Fitting a minibinder to a Luteolibacter ester cyclase

The surface that the starting binder covers on this Luteolibacter ester cyclase consists mainly of an exposed loop and a helix near the end of the chain. The binder, 85 residues long, lays its first two helices across them. All structures and binding effects described here come from computation rather than measurement.

Target sequence: MSETNREKAFRWMEGIWNQRQFGVIDELFAPNGVGHHEGMETHDVESMHHFVAGILEAFPDIRVEVDHAIEEGDHVVIRWTAHGTHIGNNLGVPATEAEVSFSGMTWMTFDDNGQICEGWDSWNQGALIQQLAQAALVR

Starting binder sequence: SEQEELLERILNVIKQIKEMSRENAEDPDAVHDLDRYMMVLEIFKDVASEEMDKKGFSEEQKEEVDKQFDEAIEFVERLKQEVLQ

In silico complex, binder last:
Amino acid sequence: MSETNREKAFRWMEGIWNQRQFGVIDELFAPNGVGHHEGMETHDVESMHHFVAGILEAFPDIRVEVDHAIEEGDHVVIRWTAHGTHIGNNLGVPATEAEVSFSGMTWMTFDDNGQICEGWDSWNQGALIQQLAQAALVR
Amino acid sequence: SEQEELLERILNVIKQIKEMSRENAEDPDAVHDLDRYMMVLEIFKDVASEEMDKKGFSEEQKEEVDKQFDEAIEFVERLKQEVLQ
């Protein structure tokens, strides 16, 4: 039996963020797929790899739990929680060594080839950055 | 003093964020994210203001720090305009 879009979305999240199996990007992201990451956009497989690498630079130990996933038609929506230690300079914030937890949602739209053709991340960016700013300025 | 240490951390963080934003703007392989750098500076400005209040900074000192943040935000905005050209 073929893999469902929900199963692909889970494999994306688990494979990338917990297993460091970046070939999932090459397999599941459409060649001209578009990602919307809180105002930053990815427009191809290569830029998606760079986006992922940037997150891992900031949080090399990141783990992501899929809290819930809903599939409807060609769409999957995932609610997730991430944990990590902020030891890289990505996200616009100098490294703080803070342990952080933050949550968000990811919407994935799949095309007729069964690949992700467009995705949207929405996450608690303001709260995370405020948490990091407090870590940077408060000893 | 605690005030001097906090001020040093604030000024250093502003400098680091500006440098990181310039590096992002100048990297031909990077996904440009200059709006995020401006948002980060705004959030740091608010947190710094709260911490300065707790440490008893004068209004003049707080105004000077706010100016440093605003100048950094303008710096990143200029980088964004240069990238868009």

The binder's first helix meets the target's loop from Asn89 to Pro94 and also reaches Leu137. Its second helix crosses that loop and follows the target's helix from Gln125 to Leu137. Each design is compared with the working design, the best so far, which at first is the starting binder.

What happens with D33L and F44Y, both in the binder's second helix? The design ranks lower. Position 33 has no steady target contact before or after. Tyr44 keeps the phenylalanine's partners, the target's Val93, Ala133, Ala136 and Leu137, but brings a hydroxyl into a nonpolar patch, which may be costly. The binder's Arg36 and Val40 also lose packing against the target's loop. Neither edit is kept.

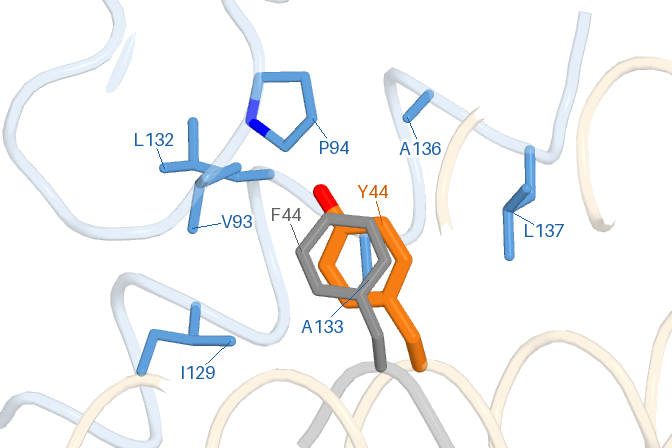
F44Y beside the target's Val93, Ala133, Ala136 and Leu137, with the old side chain gray, the new one orange and target residues blue. Only one of the repeated predictions is pictured each time, with dashes for its possible hydrogen bonds; only those that persist from model to model count as bonds in the text.

How do D33Y and Q61L fare? The ranking is essentially unchanged. The binder's Tyr33 only grazes the target's Met40 and Asn90, while position 61, in the third helix, stays out of steady contact. The binder's Asp29 gains packing on the target's Met40, to little apparent effect. The working design stays as it is.

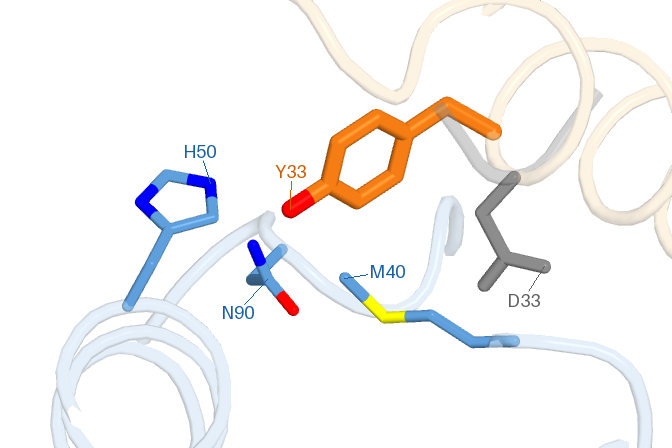
D33Y with the target's Met40, His50 and Asn90.

What comes of M20Y together with V47M? The modelled interaction gets weaker. In the binder's first helix, Met20 lies along the target's Asn89, Gly92, Val93 and Pro94, whereas tyrosine misses Val93 and Pro94. A rigid ring may follow this loop less well than a flexible chain. The binder's Met47 keeps the valine's partners, though its Arg9 loses packing on the target's Leu137. Both edits are dropped.

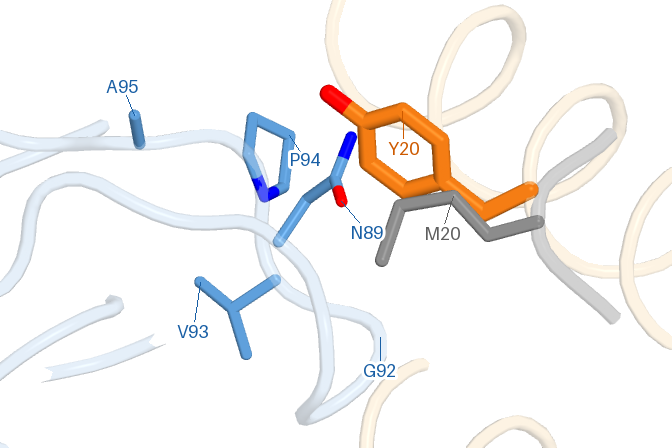
M20Y against the target's Asn89, Gly92, Val93 and Pro94.

What do I10H and I17E do in the binder's first helix? This design ranks lower. His10 packs against the target's Leu137 and hydrogen-bonds to its backbone, but the binder's Arg9 loses its own bond there and bonds to the backbone of the target's Arg139. Glu17 only brushes the target's loop, where isoleucine rests on Pro94. Trading a nonpolar contact for a charge with no partner plausibly hurts, and the pair is discarded.

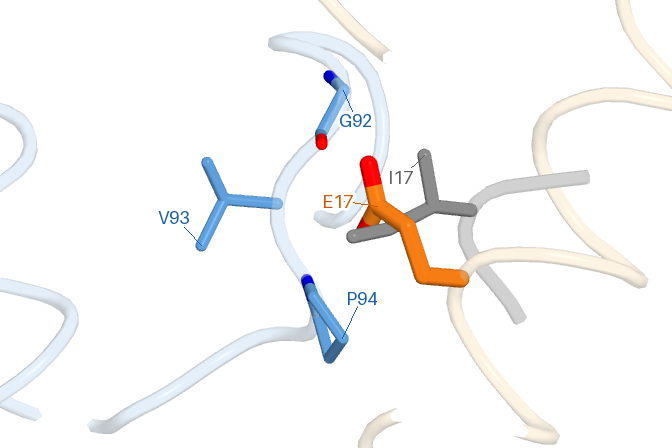
I17E near the target's Gly92, Val93 and Pro94.

How does the second helix take R36H and V40Q? The modelled interaction weakens. The binder's His36 preserves the hydrogen bond to the target's Gln125 but exchanges Leu91 for Ile129. The binder's Gln40 bonds to the backbone of the target's Leu91, giving up the valine's packing on Gly92 and Val93. The first helix loses some hold on that loop too. The new bond seems not to repay the lost packing, and neither edit stays.

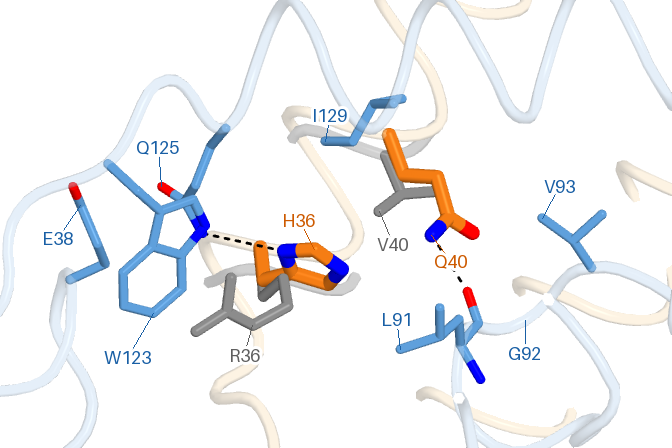
V40Q and R36H among the target's Leu91, Gly92, Val93, Gln125 and Ile129.

Where do E5D and V47Y leave the design? It ranks lower. Binder position 5 has no steady target contact with either acid. The binder's Tyr47 still meets the target's Ala133 and Gln134 but loses Leu137, suggesting that a large ring fits less neatly against this helix than valine does. The edits are set aside.

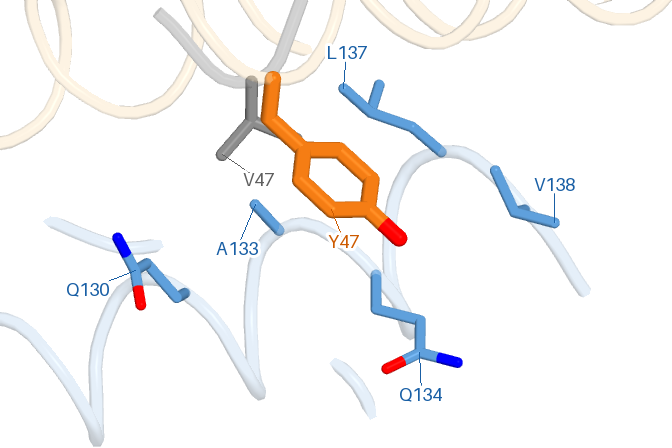
V47Y beside the target's Ala133, Gln134 and Leu137.

What about D29F, in the loop between the binder's first two helices? The ranking hardly moves. The aspartate has no steady target contact, and the phenylalanine only skims the target's His50, probably burying too little surface to matter. The working design keeps its aspartate.

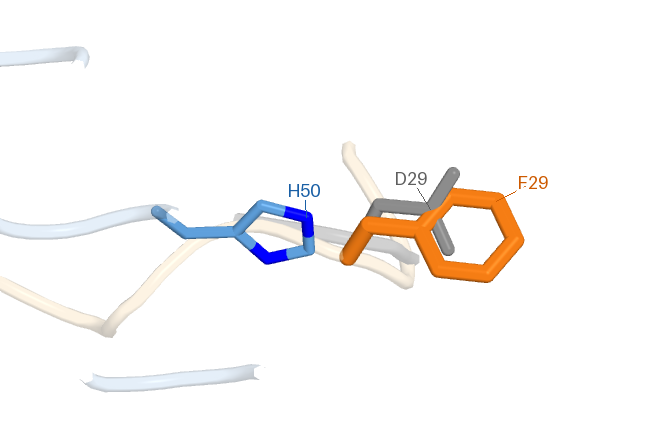
D29F near the target's His50.

What follows from I17Y and F44I? The modelled interaction gets much weaker. The binder's Ile44 only grazes the target's Ala133 and Leu137, leaving the patch that phenylalanine covers largely bare. The binder's Tyr17 hydrogen-bonds to the backbone of the target's Gly92 and Val93, but its neighbour Met20 loses those residues and Asn89. Underfilling one site and crowding the other could both contribute. Neither edit survives.

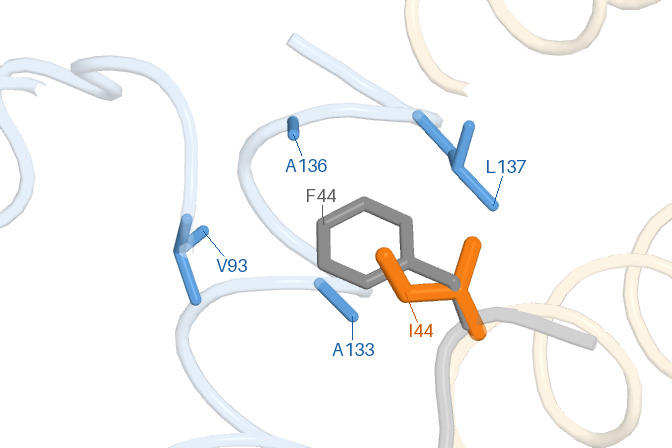
F44I facing the target's Val93, Ala133, Ala136 and Leu137.

How does D29F fare alongside Y37N? The design ranks higher. The binder's Phe29 now packs against the target's Met40 and His50, suitable partners for an aromatic ring. In the second helix, Asn37 only brushes the target's Gly92, on which the tyrosine rests. Since D29F alone changes little, removing the bulky tyrosine may let the binder settle differently, though Y37N is not tested alone. Both edits enter the working design.

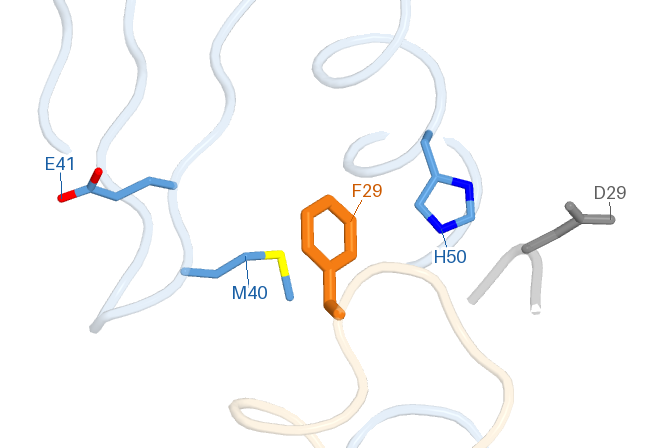
D29F with the target's Met40, Glu41 and His50, the old binder laid onto the new pose.

What does E51L do further along the second helix? The modelled interaction stays about level. The binder's Leu51 keeps the contact with the target's Val138 and adds Leu137, but the binder's Val47 loses Leu137. One nonpolar contact appears simply to replace another, and Glu51 remains.

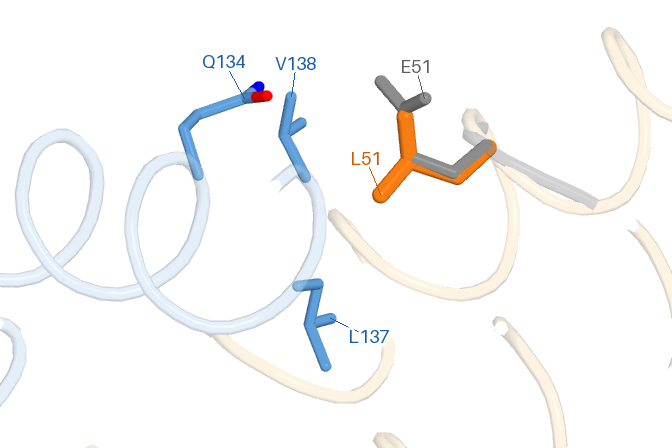
E51L beside the target's Gln134, Leu137 and Val138.

How do L6M and F44L compare with the working design? They rank lower. Binder position 6 makes only glancing contact with the target's Leu137 either way. The binder's Leu44 holds the target's Ala133 and Leu137 but no longer reaches Val93 or Ala136. Leucine is nonpolar, yet seems too small to span the target's loop and helix. The pair is dropped.

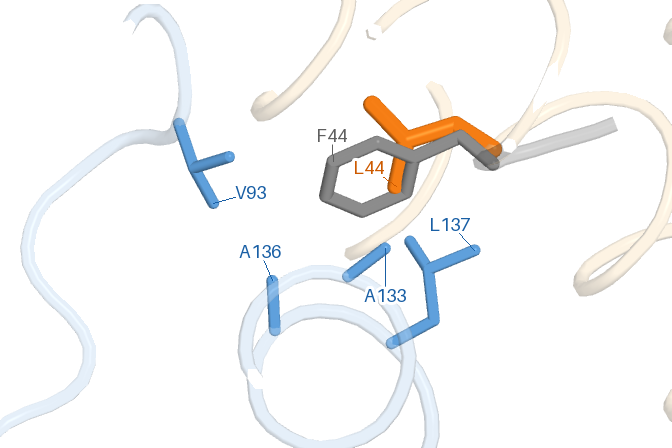
F44L among the target's Val93, Ala133, Ala136 and Leu137.

What is the effect of M20V with R36Q? The modelled interaction gets weaker. The binder's Val20 just brushes the target's Asn89 and Gly92 and loses Val93 and Pro94. Its Gln36 still packs on the target's Leu91, but lacks the backbone hydrogen bond that arginine makes there in the working design. Both side chains are shorter, so lost reach is a likely cause. Neither is adopted.

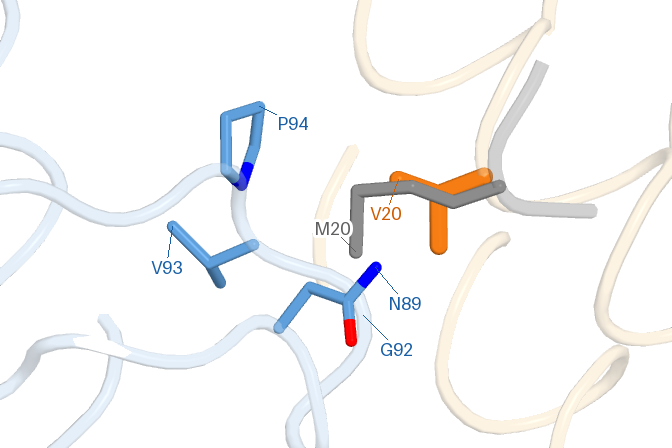
M20V opposite the target's Asn89, Gly92, Val93 and Pro94.

What happens when the first helix carries Q16F? The design ranks about the same. The binder's Phe16 adds the target's Asn89 to its contact with Pro94, while the binder's Ile17 and Met20 both lose Pro94. The ring seems to take over surface its neighbours already cover, and the edit is left out.

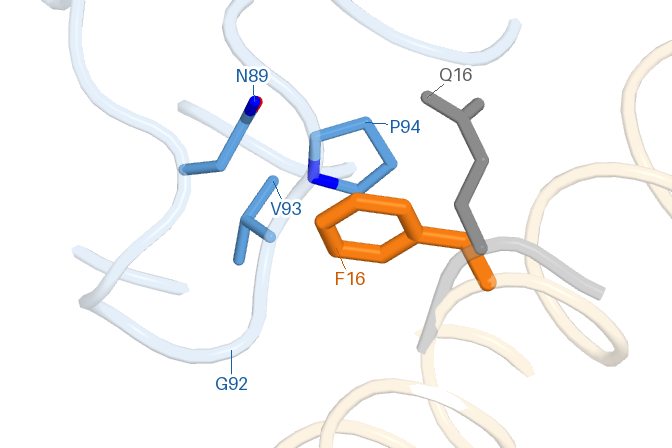
Q16F beside the target's Asn89 and Pro94.

What results from F29R combined with F44L? The ranking falls. The binder's Arg29 only skims the target's Ser47 and His50, giving up the ring's packing on Met40 and His50. The binder's Leu44 again misses the target's Val93 and Ala136. Either loss could account for the drop, and the working design keeps both phenylalanines.

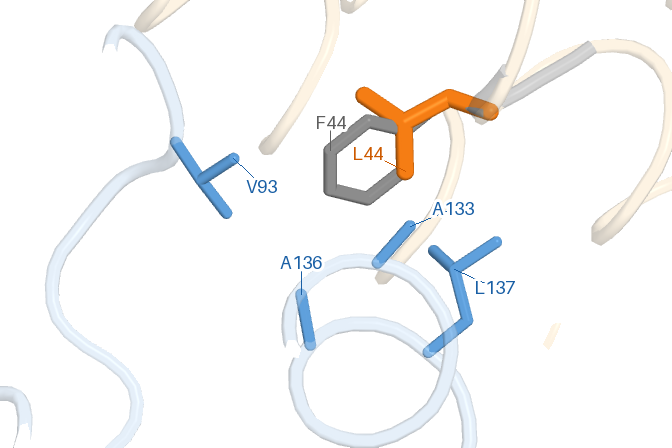
F44L with the target's Val93, Ala133, Ala136 and Leu137.

How does P28M in the binder's loop turn out? The modelled interaction gets stronger. Proline packs against the target's His50, and methionine keeps that contact while extending to Ser47. The longer, flexible side chain probably covers more of this target helix, and removing proline may also let the loop adjust. This edit earns the gain on its own and joins the working design.

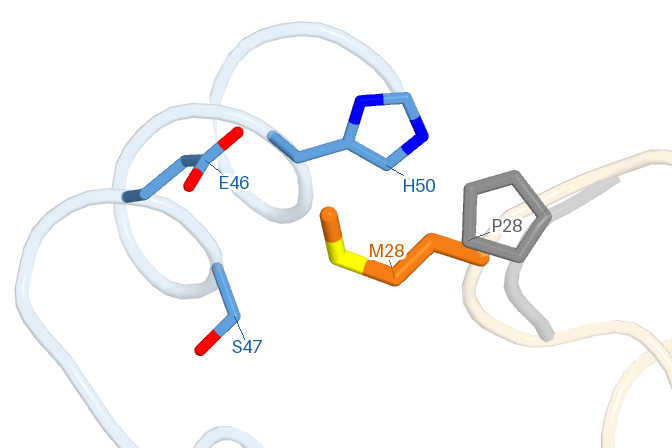
P28M against the target's Glu46, Ser47 and His50.

What does the charge reversal E23K do in the first helix? It leaves the ranking much as it is. Neither glutamate nor lysine at this binder position has a steady target contact, which probably explains the indifference to charge. Glu23 is retained.

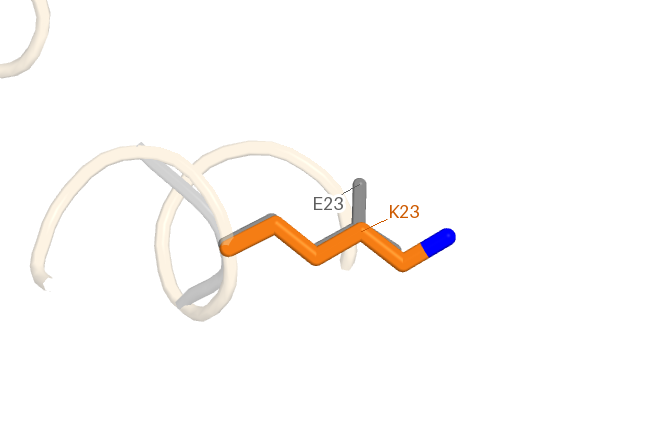
E23K, with no target residue close enough to be drawn.

What do M20I and M39F bring? The modelled interaction is little changed. The binder's Ile20 lets go of the target's Val93 but holds Asn89, Gly92 and Pro94. In the second helix, Phe39 trades the methionine's contact with the target's Gln125 for Gly126 and Ile129, while the binder's Val40 loses the target's Gly92. Gains and losses may cancel, and the pair is not taken up.

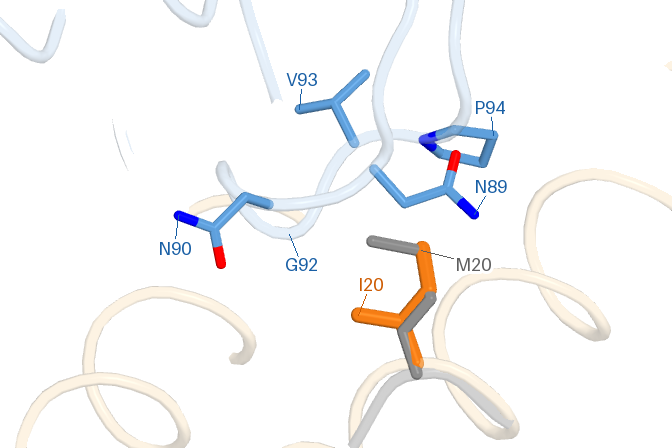
M20I along the target's Asn89, Gly92 and Pro94.

And how does M20I fare with D33M? The design ranks higher. The binder's Ile20 again rests on the target's Asn89, Gly92 and Pro94. Its Met33 lightly touches the target's Met40 and Asn90, where aspartate grazes only Met40. Elsewhere, the binder's Asp27 gains a hydrogen bond to the target's His50 and its Val13 packs on Pro94, although its Arg36 loses the bond to Leu91 and its Arg9 nears the like-charged Arg139. Removing a charge beside the target's Met40 may help, but these mixed changes do not clearly explain the gain or credit either edit. Both are kept.

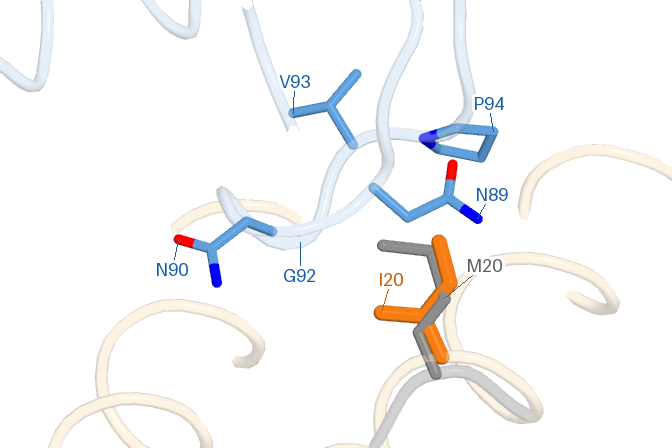
M20I beside the target's Asn89, Asn90, Gly92 and Pro94.

This last design is the best overall. It carries M20I, P28M, D29F, D33M and Y37N, ranks far higher than the starting binder, and has a confidently predicted interface.

Final binder sequence: SEQEELLERILNVIKQIKEISRENAEDMFAVHMLDRNMMVLEIFKDVASEEMDKKGFSEEQKEEVDKQFDEAIEFVERLKQEVLQ

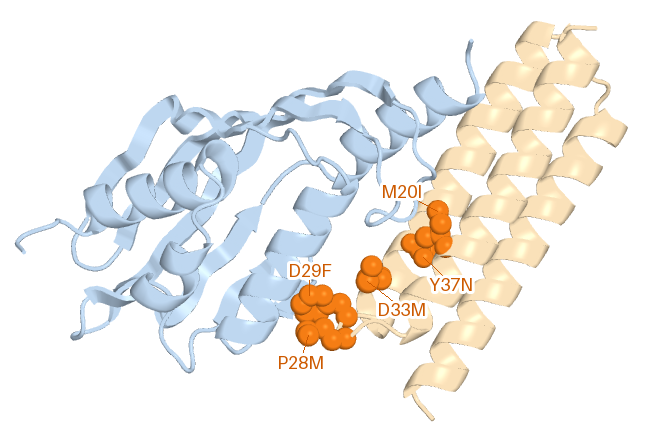
The whole final complex, with the target pale blue, the binder pale orange and side chains that differ from the start as orange spheres.

What does this target want from a binder? The predictions favor a nonpolar core, with the binder's Phe44 spanning the target's Val93, Ala133, Ala136 and Leu137, flanked by the binder's compact Val40, Ile43 and Val47. Every design replacing Phe44 ranks lower, though each also carries a second edit. Along the target's loop, they favor isoleucine at binder position 17, isoleucine or methionine reaching Pro94 from position 20, and a long hydrogen-bond donor such as arginine at position 36.

The predictions also favor covering the target's Met40, Ser47 and His50 with the binder's loop, using methionine at position 28 and phenylalanine at 29, the latter accompanied by the smaller Asn37. In the final model, the binder's Asp27 and His32 add hydrogen bonds to this patch, with Met33 nearby.

The edits to avoid, on these predictions, are those that shrink the ring at binder position 44, put tyrosine at 17, 20, 44 or 47, or trade nonpolar packing for a polar or charged group at 17, 29 or 40. Little is expected from a new contact that merely displaces a neighbour's, or from an edit that never reaches the target.